Side-chain changes in a minibinder against a yippee-like protein

The starting design is an 81-residue minibinder, an extended loop followed by three helices, that lays its loop across the target's strands and loops. The target is Protein yippee-like from Magnoliopsida, possibly a single domain of it. Every structure and binding outcome here is computed, not measured.

Target sequence: MGRLFLMHLDGNVYSCKHCDTHLGLASDIISKAFHSKHGKAYLFNKVVNVTTGVKEDRVMMTGLHTVSDIFCVGCGSIVGWKYEAAHEKSQRYKEGKFILERFKVSGPDGSHYWVTHDAHVGGSDADDL

Starting binder: GPPFRFFFEFPEEGDEAYRKIVKLERKSRRVRRLVRDFERKFDRAARAGASARELMKIMKKFKKELKRVLKEEYEKDRRRQ

Co-folded model of the target and the binder:
């Protein structure tokens, strides 16, 4: 691995909750209507300052996908996943796109989304806009 | 290779059932039990080396049952209001 370069984003930025590394722009959000088991997730056209993990197949409610976890380069925290492939034709629009889990990031106004791992309850939606 | 893992992932286009799951899991023991039983069954099969095809069958059966149960529980919840 060479030197660590962190890209700085200008605009409405989503950042790693742990280390404040910039991860994605609000303008790159394709959809805010995604959810994981832990709460809200946002689909991004691109993200920065992440590394990708190994590709693995996962069975999702929408079918079989190949994904890689993505990790913040600043602190190593997992922040979401990248869709590498989607088996179902209706799901192929996600290929090459990224999920950031909302509770893993702080929003452009410094807002946070909090969900306990032991409950399937909605977290705070204060940062939904 | 490593066993398949199940992920709850709901995109906007297919998500009416998803929003009902989130809402009704808080209110319905039947929905909570159904989801938990599916997760356990999926995990056992995956750890036992089930193929992607077999795991997709398990998930398809769960989705069918979930659709039916959500409809029934949603109607019950509406009557309580």
């Amino acid at each position: 691995m060479g030197r660590l370069f962190l890209m700085h984003l200008d605009g409405n930025v989503y950042s790693c909750k742990h280390c404040d590394t910039h991860l994605g722009l609000a303008s790159d959000i394709i959809s805010k209507a995604f959810h994981s088991k832990h709460g809200k997730a946002y689909l991004f056209n691109k993200v920065v300052n992440v590394t990708t993990g190994v590709k693995e197949d996962r069975v999702m409610m929408t079918g079989l996908h190949t994904v890689s976890d993505i990790f913040c380069v600043g602190c190593g925290s997992i922040v979401g996943w990248k869709y590498e492939a989607a088996h179902e034709k209706s799901q192929r629009y996600k290929e090459g796109k990224f999920i950031l889990e909302r509770f893993k990031v702080s929003g452009p106004d410094g807002s946070h989304y909090w969900v306990t791992h032991d409950a399937h309850v909605g977290g705070s939606d204060a940062d939904d806009l | 290779g490593p066993p398949f893992r199940f992920f709850f992932e709901f995109p906007e286009e297919g998500d009416e059932a998803y929003r009902k799951i989130v809402k009704l899991e808080r209110k319905s023991r039947r929905v909570r039990r159904l989801v938990r039983d599916f997760e356990r069954k999926f995990d056992r099969a995956a750890r036992a080396g089930a193929s992607a095809r077999e795991l997709m069958k398990i998930m398809k059966k769960f989705k069918k049952e979930l659709k039916r149960v959500l409809k029934e529980e949603y109607e019950k919840d509406r009557r309580r209001q």

Binder residues 4 to 13 form most of the interface. Arg5 and Phe7 make backbone hydrogen bonds with target Val59, and Phe10 does the same with target His35. Between them, binder Glu9 hydrogen-bonds to target Thr62 and Tyr83 and forms a salt bridge with target Lys94. The helices add a hydrophobic layer: binder Phe42, Met56 and Met59 gather around target Val59, while binder Phe62 and Lys63 meet target Met61.

Each mutant is made from, and compared with, the best design so far.

1. F7Y/L66K ranks lower than the starting design. Binder Phe7 lies against target Arg58 and Met60, while Leu66, in the binder's third helix, only grazes target Met61. The mutant has no reliable predicted pose. A charge in place of leucine may disturb the helical packing, but the added hydroxyl at position 7 could also be responsible.

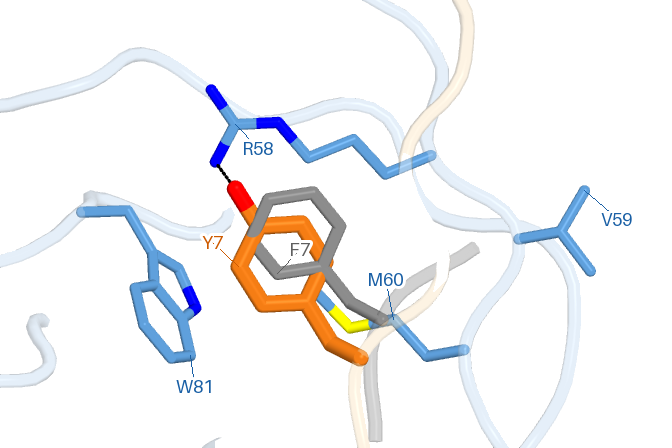
F7Y beside target Arg58, Met60 and Trp81, with the old side chain in gray, the new one in orange and target residues in blue. Only one of the repeated predictions is pictured each time, with dashes for its possible hydrogen bonds; the text goes by what most predictions agree on, which may be fewer bonds.

2. M59Y has a negative predicted effect. Binder Met59, in the third helix, rests on target Val59, and with tyrosine there the binder cannot be placed with confidence. A rigid ring may fit poorly where a flexible chain sat.

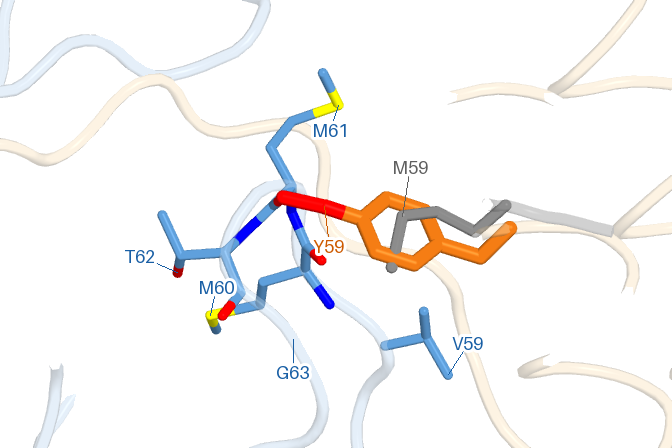
M59Y with the target stretch from Val59 to Gly63.

3. P11N ranks higher and becomes the best design so far. In the binder loop, proline touches target Phe34 and Thr62; asparagine keeps the first contact and hydrogen-bonds to target Tyr93, which loses its bond to binder Glu13. Binder Phe8 and Glu9 also gain backbone hydrogen bonds with target Lys37 and Met61. Removing proline's constraint plausibly lets the loop settle more comfortably.

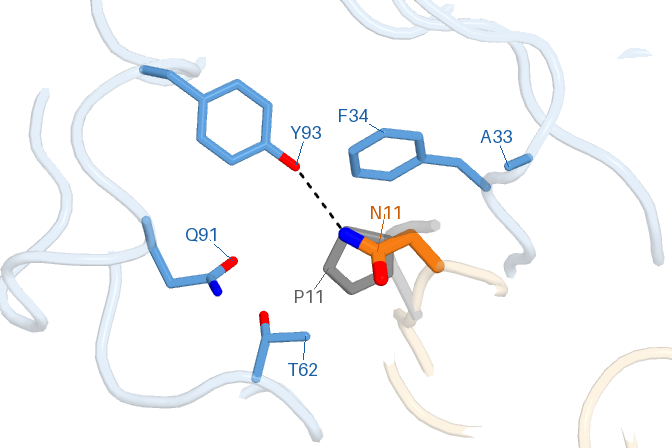
P11N near target Ala33, Phe34, Thr62 and Tyr93.

4. With F8V, the predicted effect is negative. Binder Phe8 spans target Lys37 and Met61, whereas valine touches target Ser36 and Lys37. Both backbone hydrogen bonds that came with P11N disappear, suggesting that a short, branched side chain alters how this part of the loop lies.

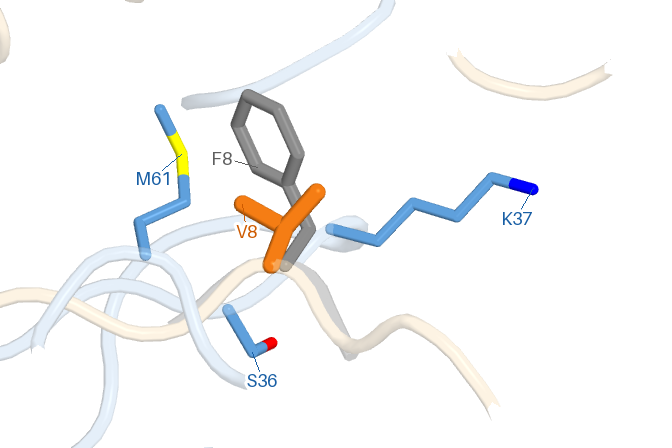
F8V alongside target Ser36, Lys37 and Met61.

5. F7Q ranks far higher and is carried forward. Glutamine gives up the ring's contact with target Trp81 but preserves the packing against target Arg58 and Met60 and the backbone bond to target Val59. It also adds a hydrogen bond to that arginine. An amide oxygen is a natural partner for a guanidinium group, which likely explains much of the gain.

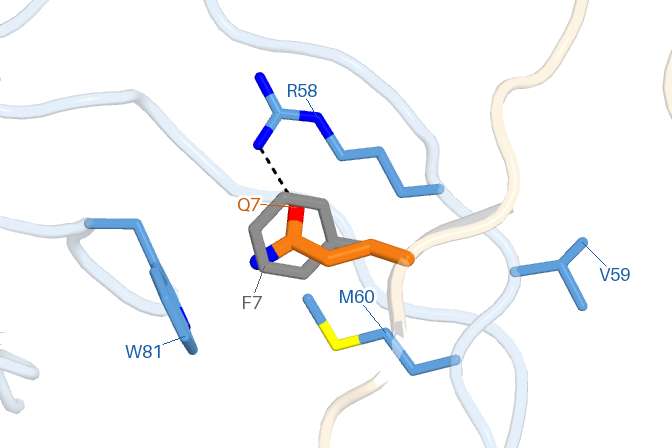
F7Q among target Arg58, Val59, Met60 and Trp81.

6. The F62L mutant ranks lower. From the binder's third helix, either side chain reaches target Met61, but binder Asn11 loses touch with target Ala33, and binder Met56 with target Val59. The smaller leucine may shift the helix slightly, with consequences elsewhere along the interface.

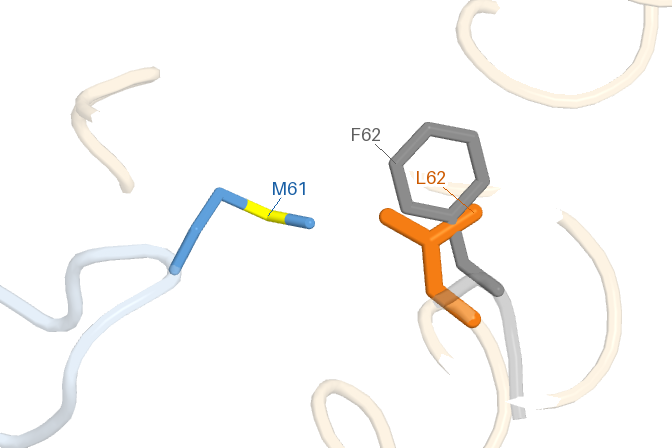
F62L next to target Met61.

7. For N11W/R29F, the predicted effect is negative. Tryptophan retains the contact with target Phe34, but binder residues 11, 12 and 13 all stop packing against target Ala33. Position 29, in the binder's second helix, has no lasting target contact in either form. Crowding in the loop is a reasonable guess, though the two changes cannot be separated.

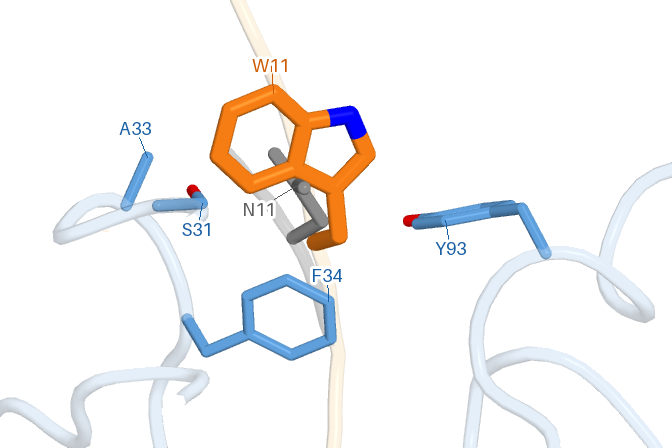
N11W with target Ser31, Ala33, Phe34 and Tyr93.

8. F8R/K63T ranks higher, and both changes stay. Binder Arg8 lies along target Ser36 and Lys37, leaving the phenylalanine's contact with target Met61 behind. In the binder's third helix, Thr63 drops the lysine's hydrogen bond to the backbone of that methionine. These contacts do not explain the gain, especially as valine at position 8 touched the same two residues and ranked lower.

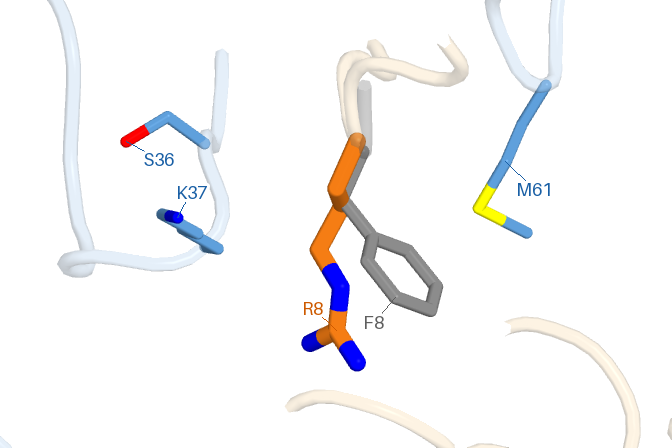
F8R beside target Ser36, Lys37 and Met61.

9. E9M/F10H has a strongly negative predicted effect. No dependable pose emerges. Binder Glu9 normally nestles against target Met60, Trp81 and Tyr83, with polar bonds to target Thr62, Tyr83 and Lys94 that methionine cannot reproduce. That is a likely cause, although replacing binder Phe10, which rests on target His35 and Met61, may contribute.

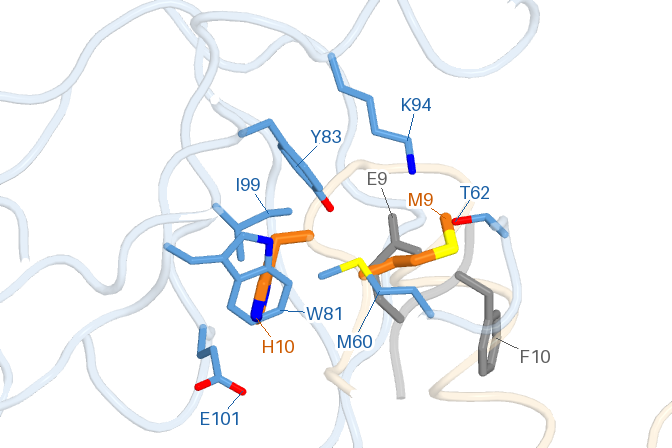
E9M/F10H laid onto the earlier design's pose, with target Met60, Thr62, Trp81, Tyr83 and Lys94.

10. R8M/T63Y ranks far lower. Binder Met8 holds on to target Lys37 but not Ser36, while binder Tyr63 and Phe62 both come into contact with target Met61. Farther along the loop, binder Glu12 and Glu13 lose their packing against target His35 and Ala33. Extra bulk near the target methionine may unseat the loop, or the arginine itself may matter.

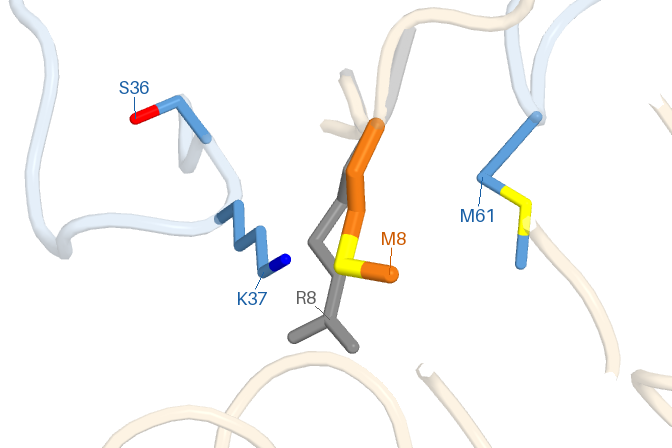
R8M near target Ser36, Lys37 and Met61.

11. The predicted effect of F4I/I21L is positive, making this the best design so far. Binder Phe4 touches target Asp57 and Leu64; isoleucine instead leans on target Arg58, and binder Arg5 stops packing against that residue. Easing the contact between two positive charges could help. Position 21, in the binder's first helix, only brushes target Met61 before and after, but could contribute through the binder's own packing.

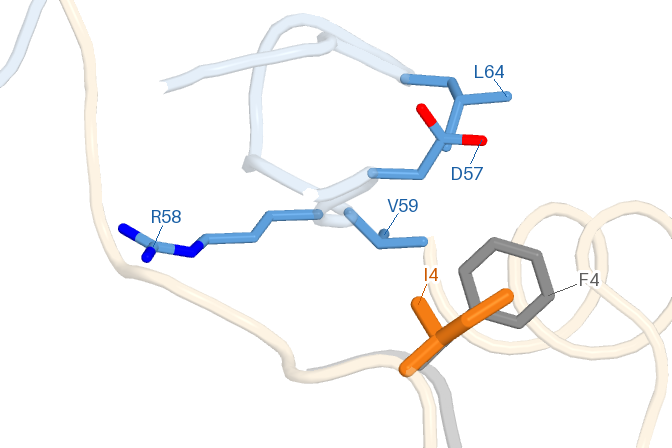
F4I with target Asp57, Arg58, Val59 and Leu64.

12. F42W ranks lower. Both rings reach target Val59 from the binder's second helix, but the loop contacts rearrange. Binder Arg5 returns to target Arg58, binder Glu9 stops packing against target Tyr83, and binder Glu12 loses its backbone bond to target Ala33. The larger ring seems to nudge the loop out of place.

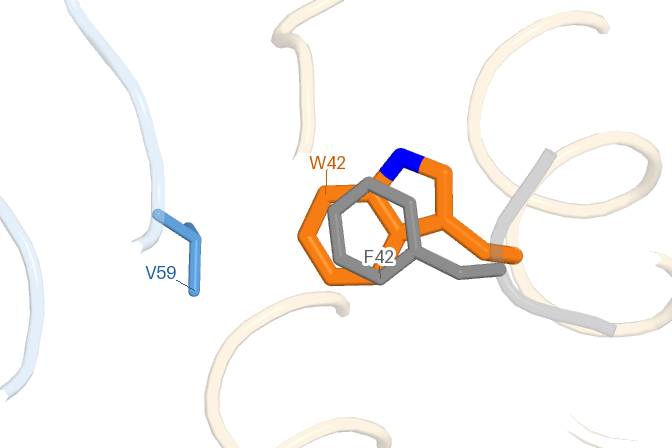
F42W next to target Val59.

13. N11S ranks about the same, so asparagine stays. Serine touches target Phe34 just as asparagine does, and the only loss is the packing of binder Glu12 against target Ala33. Either small polar residue appears to suit this spot.

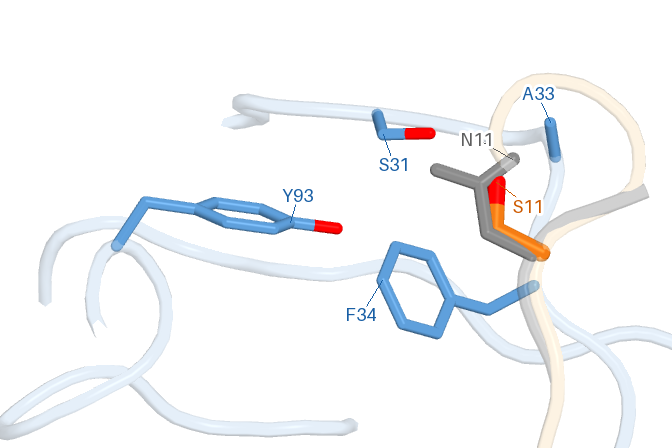
N11S among target Ser31, Ala33, Phe34 and Tyr93.

14. E9I/E13V ranks far lower. Neither new side chain keeps a stable hold on the target, and the binder shifts its pose. Glu13 gives up only a contact with target Ala33, whereas binder Glu9 loses its packing, hydrogen bonds and salt bridge. Together with E9M/F10H, this points to Glu9 as an anchor, though neither mutant changes it alone.

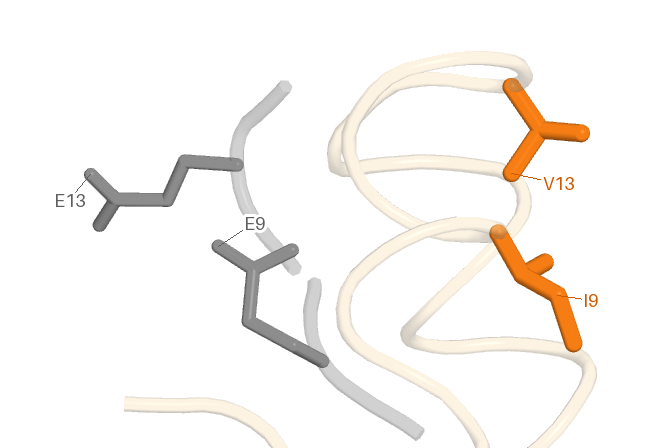
E9I/E13V with the old binder laid onto the new pose and no target residue near enough to draw.

15. For N11Y/E13W, the predicted effect is strongly negative. Binder Tyr11 touches target Ala33 as well as Phe34, while position 13 trades target Ala33 for Met61. No other contacts are lost, so the size of the drop is hard to explain. Two large aromatic groups may strain this end of the loop.

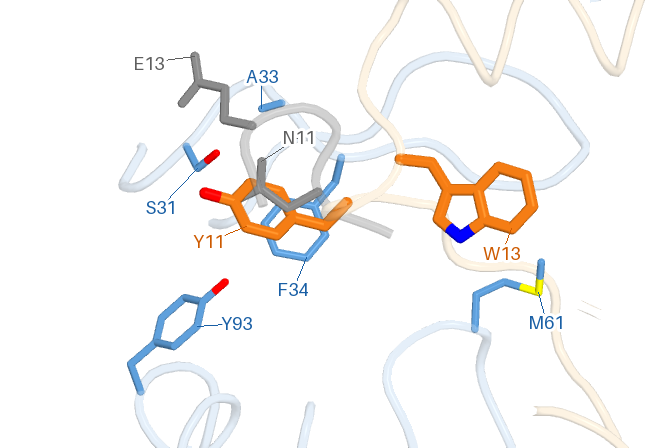
N11Y/E13W with target Ala33, Phe34, Met61 and Tyr93.

16. E12K leaves the ranking essentially unchanged and is not kept. Lysine loses the glutamate's hydrogen bond to target His35, but still lies against target Ala33 and His35 and retains the backbone bond to the alanine. Tolerance of a charge reversal suggests that the backbone matters more than the charge at this loop position.

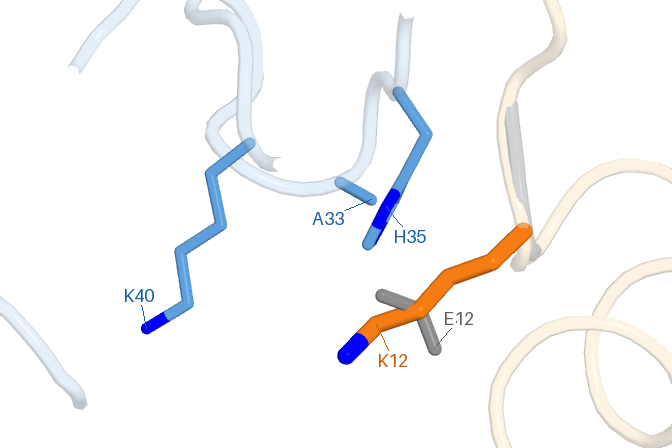
E12K beside target Ala33, His35 and Lys40.

17. N11V/M59H ranks far lower. Binder Val11 adds a contact with target Ala33 as binder Glu12 loses one. Binder His59 stays on target Val59 and swaps packing against target Met61 for hydrogen bonds to the backbone of target Met60 and Met61. The contacts offer no clear reason for the fall. Burying a polar ring may cost more than those bonds return, or branched valine may distort the loop.

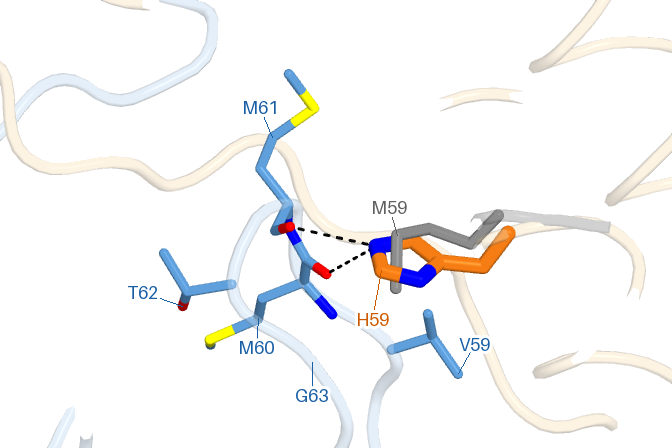
M59H along the target segment from Val59 to Gly63.

18. F42V/L55S has a negative predicted effect. Binder Val42 no longer holds the contact that phenylalanine made with target Val59. Position 55, in the third helix, only skims that target residue either way, and binder Ala52 gains a contact with target Leu64. Shrinking two hydrophobic side chains probably loosens the helical layer.

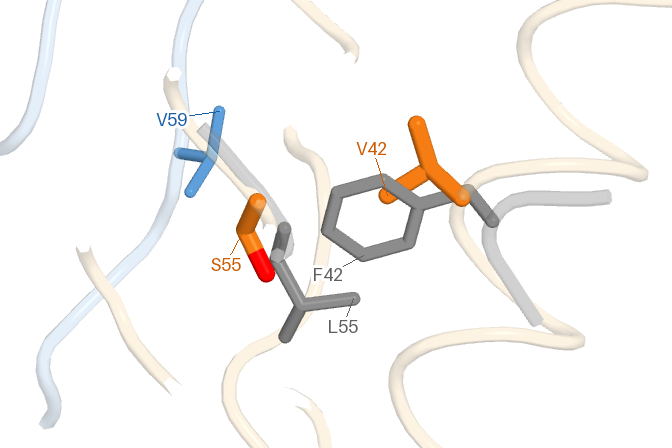
F42V/L55S around target Val59.

The best design overall is mutant 11, which carries F4I/F7Q/F8R/P11N/I21L/K63T. It ranks far higher than the starting design, and its interface is predicted with confidence.

Final binder: GPPIRFQREFNEEGDEAYRKLVKLERKSRRVRRLVRDFERKFDRAARAGASARELMKIMKKFTKELKRVLKEEYEKDRRRQ

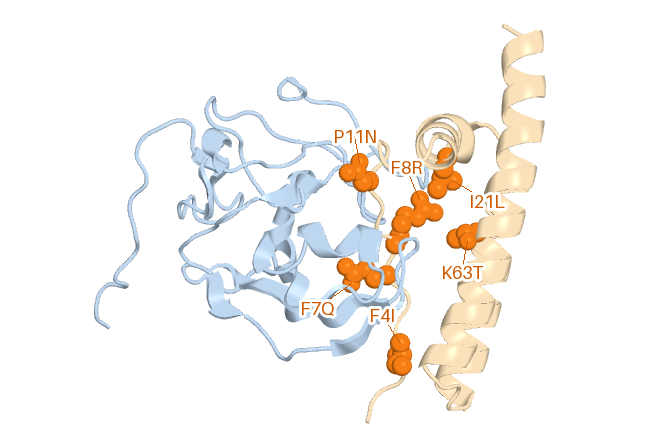
The final complex, with the target in pale blue, the binder in pale orange and side chains that differ from the start as orange spheres.

The predictions favor a binder whose extended loop pairs its backbone with target Val59, His35 and Ala33. On that loop they favor glutamate at position 9, facing target Thr62, Tyr83 and Lys94, and glutamine at position 7, bonded to target Arg58. Binder Phe6 and Phe10 supply packing around target Met61. Position 11 does best with a small polar residue, asparagine or serine, while position 12 accepts either glutamate or lysine. Binder Ile4 with Leu21, and Arg8 with Thr63, are favored as pairs, with their individual contributions unknown.

In the binder's helices, the predictions prefer a close hydrophobic fit: Phe42 and Met59 against target Val59, and phenylalanine over leucine at position 62. They disfavor valine at binder position 8, tryptophan at 42 and tyrosine at 59. Paired changes also argue against replacing Glu9 with a hydrophobic residue, putting large aromatics at 11 and 13, or shrinking 42 and 55 together. Added contacts alone are a poor guide here, since several mutants make new ones and still rank lower.